# Replacements in a minibinder against a Comamonadaceae host attachment protein

The target is a host attachment protein from Comamonadaceae.

Target sequence: MDKPIWVVVANSSMARVLEFNPDKPERWTEKECLTHPQSRQQGVGAGHEPGGHSIAGRSGLAPRTDPREHERHEFARQVAHTVKALVSAGQIGSLVVFATNPFLGQLLGQLEDATTKRVSASHPLDLTGLPLPDLARRLHAEFGL

Starting binder: MYHYRASLNDDGTYRLRIRDAAGRLVFIADITPAKLEAWRRLLLQGERFTDDELVRRVIALARSA

In silico complex, binder last:
Amino acid sequence: MDKPIWVVVANSSMARVLEFNPDKPERWTEKECLTHPQSRQQGVGAGHEPGGHSIAGRSGLAPRTDPREHERHEFARQVAHTVKALVSAGQIGSLVVFATNPFLGQLLGQLEDATTKRVSASHPLDLTGLPLPDLARRLHAEFGL
Amino acid sequence: MYHYRASLNDDGTYRLRIRDAAGRLVFIADITPAKLEAWRRLLLQGERFTDDELVRRVIALARSA
């Protein structure tokens, strides 16, 4: 029953890290907001500047992975590092994670054992767009937080 | 390719840090919660900016009065 409850809400381009603070009107304090807009882009290089010209690349020289997948992996590492630092500092007792799949799985897979043990629940939902008061209300009403 | 991080300060502002793909810090400023929200809306609106256009808009937002 550790009382320091934290929530991460994320998608592949944005993560918000919230600490439960029952003394505040919103009951939650947003401590960190991280973004990586490049993982959200769709037209992929073609719509931007084609400086690369497709490198014709044929690819045989190009990585096998989708460039956006590399960006999502890097972002997941960044978010996991932030959470690990909070756990190492003893600030997180219980963590609930909301994120879109497959990013949710990528983020959880970046966590080490000590951090994973703090995760009490995870949900495949994108709540990143909600203003804090609306987010707090939904966390309470739908998830008991 | 840019990474953005806003961390809450003791005075209620947020320290915004922008880093490039190599991890170099290219911009740092303290912003209000209102600017943080404005930044999130800029990101979410779906306008198609290049990476450099977006970072310039974020910096302009952070510097606005």

All structures and binding outcomes here are computed predictions, not measurements.

## L8M

Binder Leu8, in the first strand, pairs its backbone with target Lys31 and rests against that residue. With methionine, predicted binding is about the same. Met8 keeps both contacts and also reaches target Thr29, to no apparent benefit, so leucine stays.

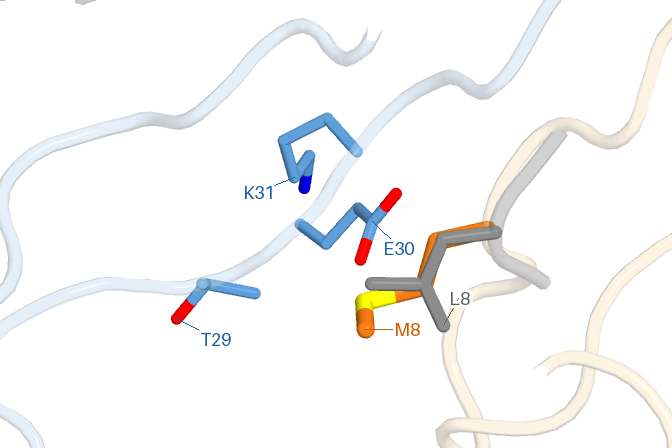
L8M, with the old side chain gray, the new one orange, and target Thr29, Glu30 and Lys31 blue. Here and below, any dashes link polar atoms that lie close in one sampled model; a bond that most other predictions lack is treated as absent in the text.

## T50S

Thr50 sits in a binder loop without lasting target contact. The serine mutant scores level with the starting design and is not kept. Ser50 makes no lasting contact either, which probably explains why the lost methyl group matters little.

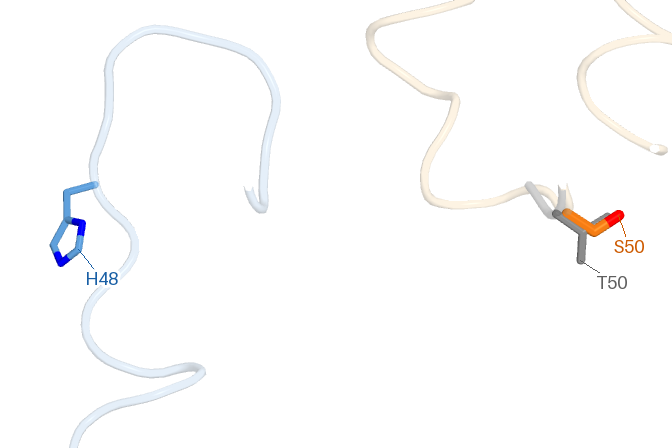
T50S, shown with target His48.

## Y4N

In the binder's first strand, Tyr4 pairs its backbone with target Thr35 and lies against Pro37. Asparagine is predicted to diminish binding. Asn4 keeps the pairing and adds a hydrogen bond to Thr35 but loses Pro37, suggesting that a small polar group cannot stand in for the ring.

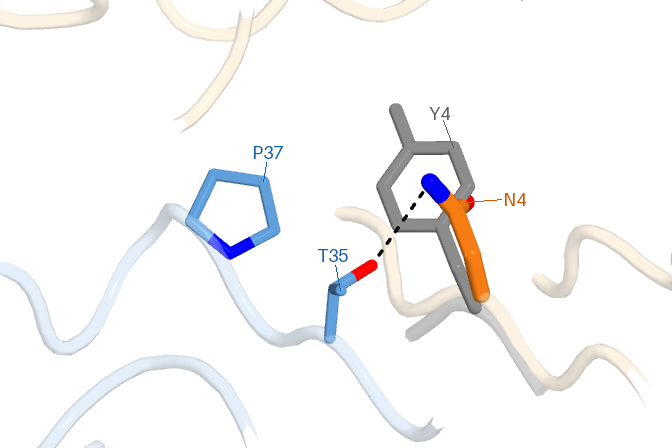
Y4N beside target Thr35 and Pro37.

## S7D

Ser7, in the same binder strand, hydrogen-bonds to target Glu32. The aspartate mutant is expected to be a weaker binder. Asp7 loses that bond and puts a negative charge next to the glutamate, so repulsion is a likely cause.

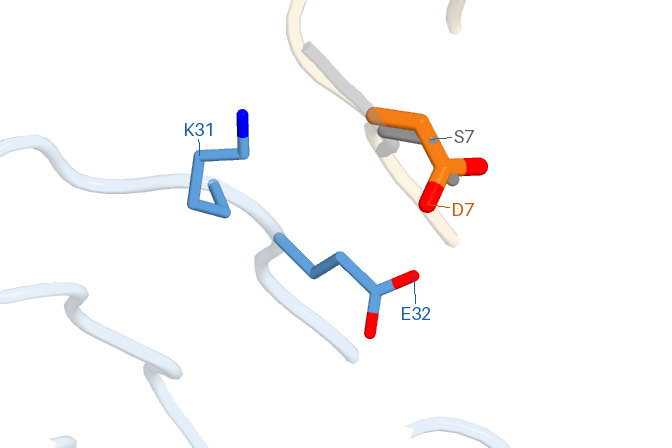
S7D with target Lys31 and Glu32.

## Y4R

Arginine replaces binder Tyr4, the partner of target Thr35 and Pro37. Predicted binding is far weaker. Arg4 retains both contacts, while binder His3 loses its hold on target His36. Taken with Y4N, this suggests that tyrosine's ring helps seat this end of the strand.

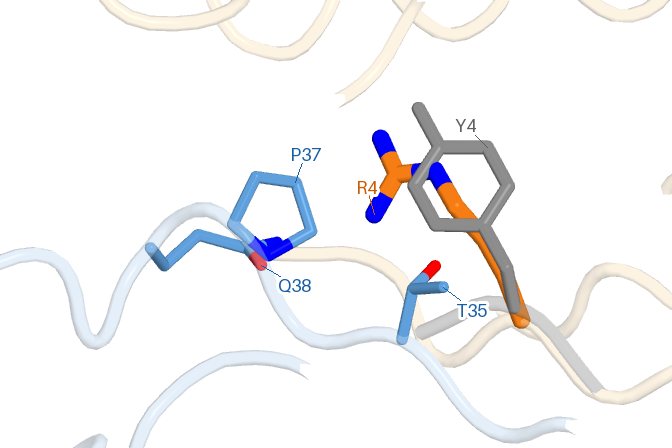
Y4R near target Thr35, Pro37 and Gln38.

## S7Q

Binder Ser7, hydrogen-bonded to target Glu32, becomes glutamine. Predicted binding hardly changes, and the starting sequence remains the best design so far. Gln7 touches Glu32 without the hydrogen bond, so aspartate's penalty probably comes from its charge.

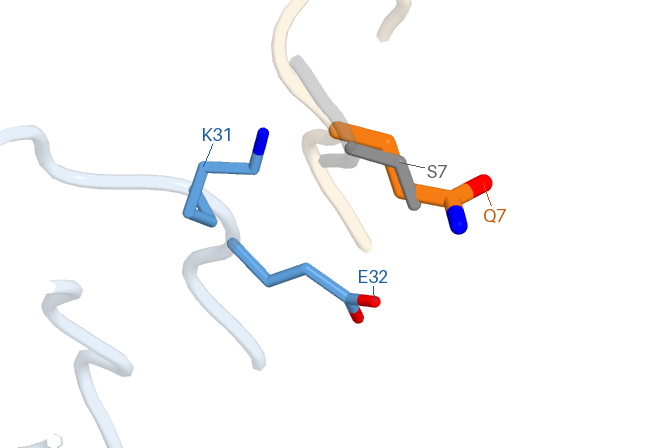
S7Q alongside target Lys31 and Glu32.

## L43Q

Leu43, in the binder's first helix, leans on target Thr35 and hydrogen-bonds through its backbone to target Arg40. Glutamine is predicted to boost binding and is carried forward. Gln43 preserves both contacts and adds a hydrogen bond to Thr35, whose hydroxyl plausibly suits an amide better than a hydrocarbon. Binder Glu37 also comes to touch target Pro131.

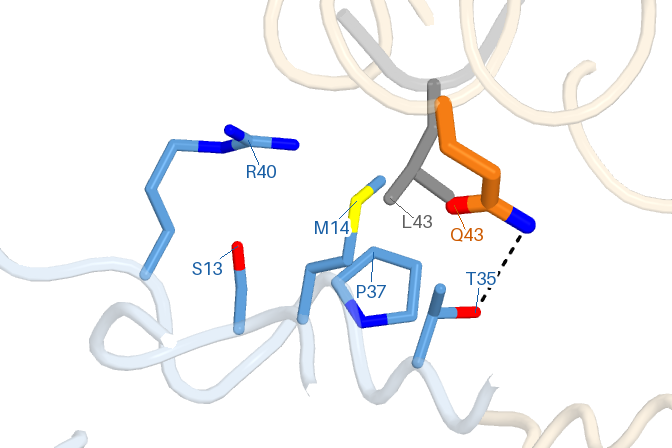
L43Q among target Met14, Thr35, Pro37 and Arg40.

## H3W

In the best design so far, His3 of the binder's first strand touches only target His36. The tryptophan mutant is expected to be a stronger binder, and the replacement is kept. Trp3 spans His36 and the target's helical residues Glu74, Phe75 and Gln78. Its larger ring likely buries surface that histidine cannot reach.

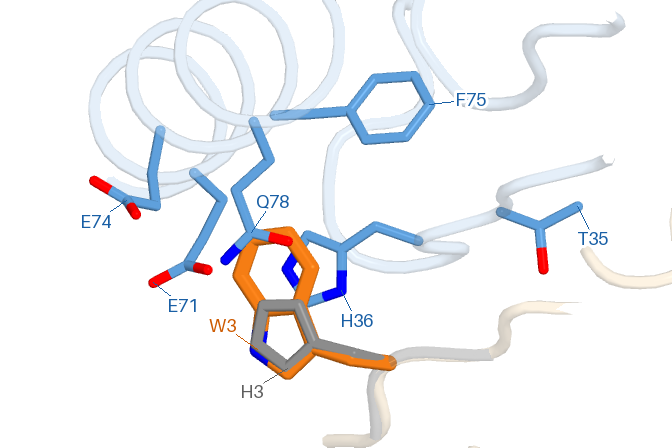
H3W with target His36, Glu74, Phe75 and Gln78.

## L54M

Leu54, in the binder's second helix, sits against target Pro37. Methionine leaves predicted binding essentially unchanged, so leucine stays. Met54 only grazes the proline, suggesting that close contact from this position is dispensable.

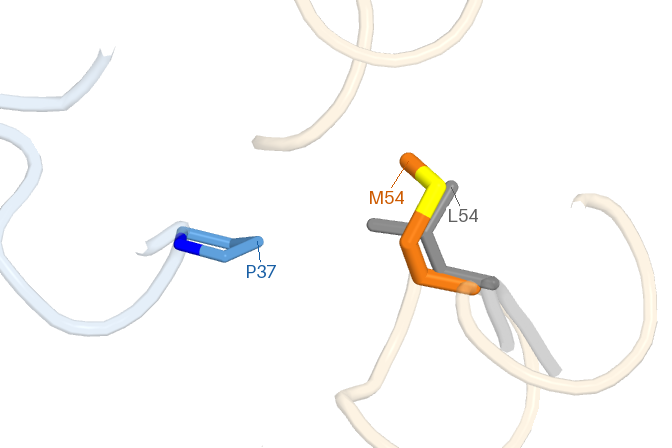
L54M next to target Pro37.

## W3P+W39F

Binder Trp3 covers target His36, Glu74, Phe75 and Gln78, while Trp39, in the binder's first helix, lies on target Cys33 and Thr35. Changing them to proline and phenylalanine gives a mutant that scores far below the best design so far.

Pro3 merely brushes the target, Phe39 has no lasting contact, and binder Gln43 loses its hydrogen bonds to the target. Proline also lacks a backbone NH and tends to distort strands. Lost aromatic packing is a likely cause, though the blame cannot be divided between the replacements.

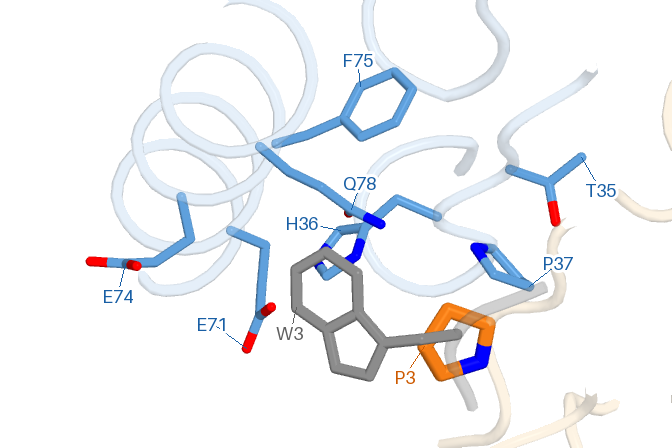
W3P with target Thr35, His36, Pro37, Glu74, Phe75 and Gln78.

## M1G+W3F

The binder's N-terminal Met1 touches target His36, Gln38 and Glu71, and binder Trp3 spans His36 and the neighboring target helix. With glycine and phenylalanine in their places, predicted binding is similar, and neither is adopted. Gly1 makes a backbone hydrogen bond to Gln38, while Phe3 retains only target His36 and Glu74. A smaller ring may suffice, or the replacements may offset each other.

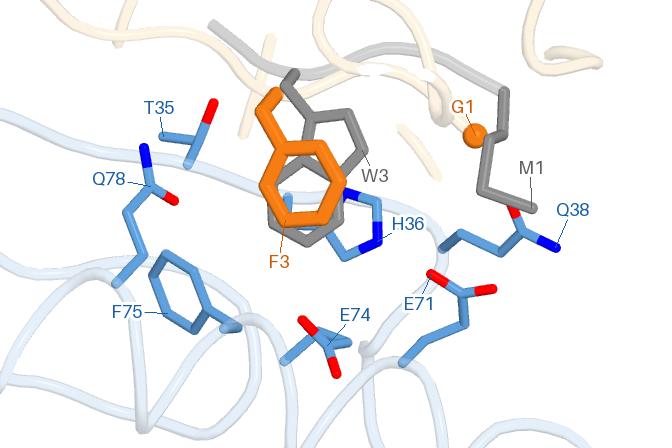
M1G+W3F amid target His36, Gln38, Glu71 and Glu74.

## M1G+L36F

Glycine again replaces binder Met1, which touches target His36, Gln38 and Glu71. Phenylalanine replaces Leu36 of the binder's first helix, which only skims target Glu30. Predicted binding is stronger, and both replacements are carried forward.

Gly1 makes little contact, but Phe36 settles against target Glu30 and Cys33. Binder Arg5 gains a hydrogen bond to target Thr82, and binder Leu44 reaches target Gly129. The ring may fill a gap that leucine leaves, although neither replacement is tested alone.

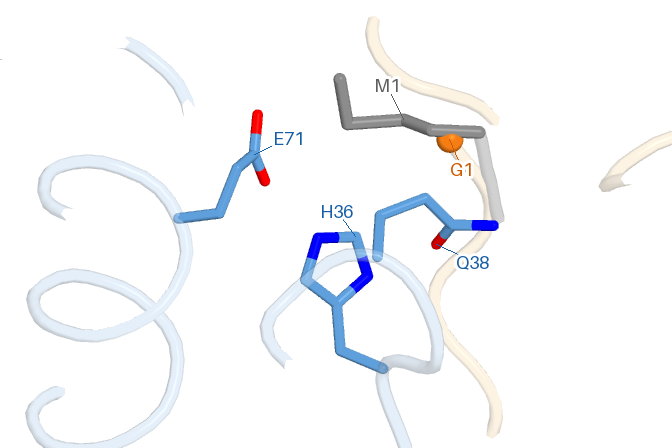
M1G near target His36, Gln38 and Glu71.

## F36Y

Binder Phe36 rests on target Glu30 and Cys33. The tyrosine mutant scores about even with the best design so far, so phenylalanine stays. Tyr36 keeps that packing and hydrogen-bonds to Glu30, perhaps only repaying the cost of taking these polar groups out of water.

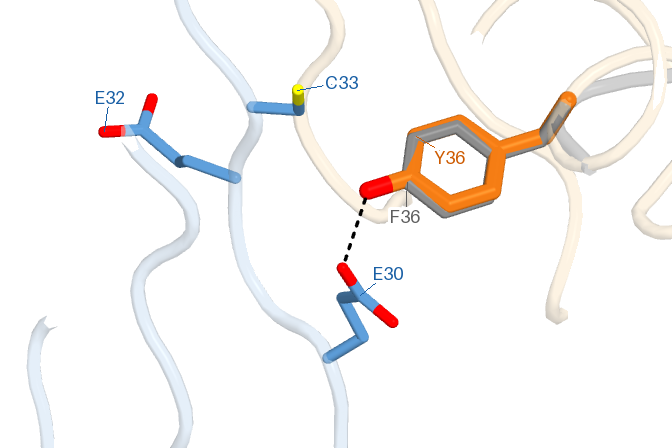
F36Y beside target Glu30, Glu32 and Cys33.

## L8I

Isoleucine replaces binder Leu8, the strand partner of target Lys31. Predicted binding holds steady, and leucine is retained. Ile8 makes the same backbone bond and packing contact, consistent with a position that relies mostly on its main chain.

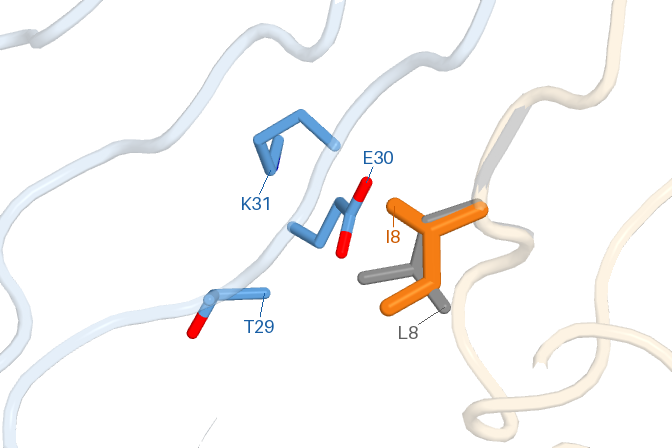
L8I with target Thr29, Glu30 and Lys31.

## F36K+R40D

Binder Phe36 touches target Glu30 and Cys33. A helical turn away, binder Arg40 lies against target Met14 and the like-charged Arg16, and hydrogen-bonds to the backbone of target Thr128. Substituting lysine and aspartate makes little difference to predicted binding, and the pair is not kept.

Lys36 forms a salt bridge with Glu30 and still touches Cys33. Asp40 keeps Met14 but loses Thr128 and sits near the negative Glu30, so gains and losses may cancel.

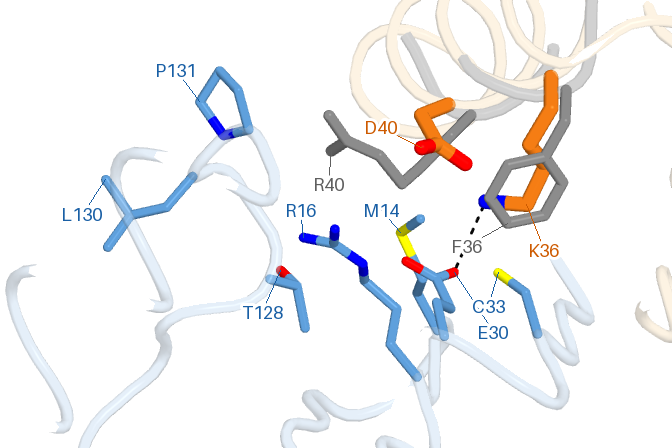
F36K+R40D among target Met14, Arg16, Glu30, Cys33 and Thr128.

## R5N+L8Y

In the binder's first strand, Arg5 forms a salt bridge with target Glu32, touches target Leu34 and hydrogen-bonds to target Thr82, while binder Leu8 pairs with target Lys31. The mutant with asparagine and tyrosine is expected to bind about equally well and is set aside.

Asn5 hydrogen-bonds to Glu32 and keeps Leu34. Tyr8 holds the pairing, touches target Thr29 and hydrogen-bonds to target Lys24, possibly making up for arginine's lost contacts.

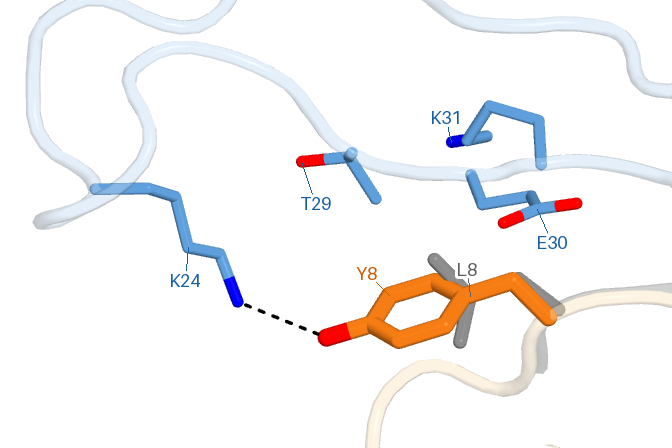
L8Y alongside target Lys24, Thr29, Glu30 and Lys31.

## E47I

Glu47, in the binder's first helix, lies against target Arg40. Isoleucine brings no clear change in predicted binding, so glutamate stays. Ile47 makes the same contact, suggesting that a negative charge is not needed here.

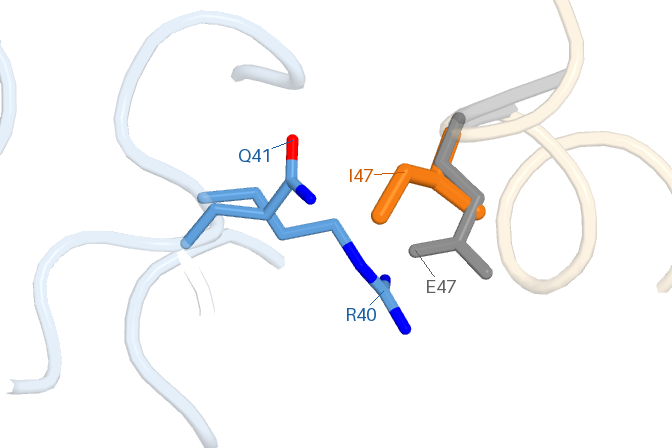
E47I next to target Arg40 and Gln41.

## Y14N+R40D

Tyr14, in the binder's second strand, hydrogen-bonds to the backbone of target Glu30, and binder Arg40 contacts target Met14, Arg16 and Thr128. With asparagine and aspartate, the mutant scores below the best design so far.

Asn14 has no lasting target contact. Asp40 gains a salt bridge with Arg16 but again sits near Glu30, and binder Arg5 loses target Leu34 and Thr82. The cause could be the missing tyrosine bond, aspartate without a nearby binder Lys36 to balance it, or both.

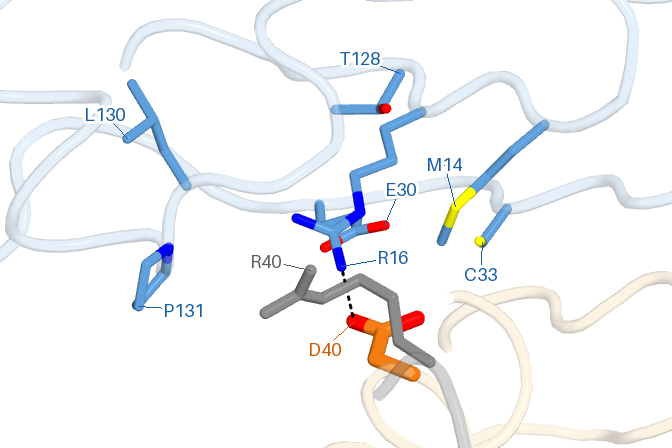
R40D with target Met14, Arg16, Glu30 and Thr128.

## M1G+H3W+L36F+L43Q

The best design overall carries these four replacements. It scores far above the starting design, and its interface is predicted with confidence.

Final binder: GYWYRASLNDDGTYRLRIRDAAGRLVFIADITPAKFEAWRRLQLQGERFTDDELVRRVIALARSA

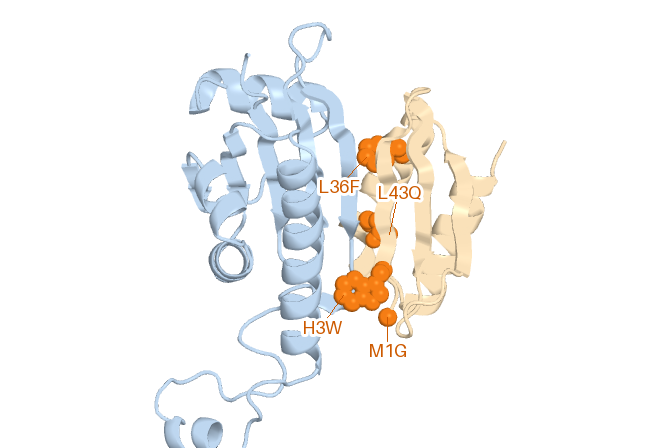
The final complex, with the target pale blue, the binder pale orange and side chains that differ from the start as orange spheres.

## What the predictions favor

The modelled interface rests on backbone pairing of binder positions 4, 6 and 8 with target Thr35, Cys33 and Lys31. Along this binder strand, the predictions favor a large aromatic at 3, covering target His36 and the adjacent helix, and tyrosine at 4, against target Pro37. Position 7 suits a neutral polar residue facing target Glu32, while 8 accepts several hydrophobic side chains.

On the binder's first helix, they favor glutamine at 43 to hydrogen-bond with target Thr35, and an aromatic at 36 over target Glu30 and Cys33, though that gain is seen only alongside binder Gly1. Binder Trp39 and Tyr14 look worth keeping, on evidence from double mutants alone. Binder positions 47, 50 and 54 tolerate the replacements tried.

In the binder, avoid a negative charge at 7, asparagine or arginine at 4, and the combinations W3P+W39F and Y14N+R40D.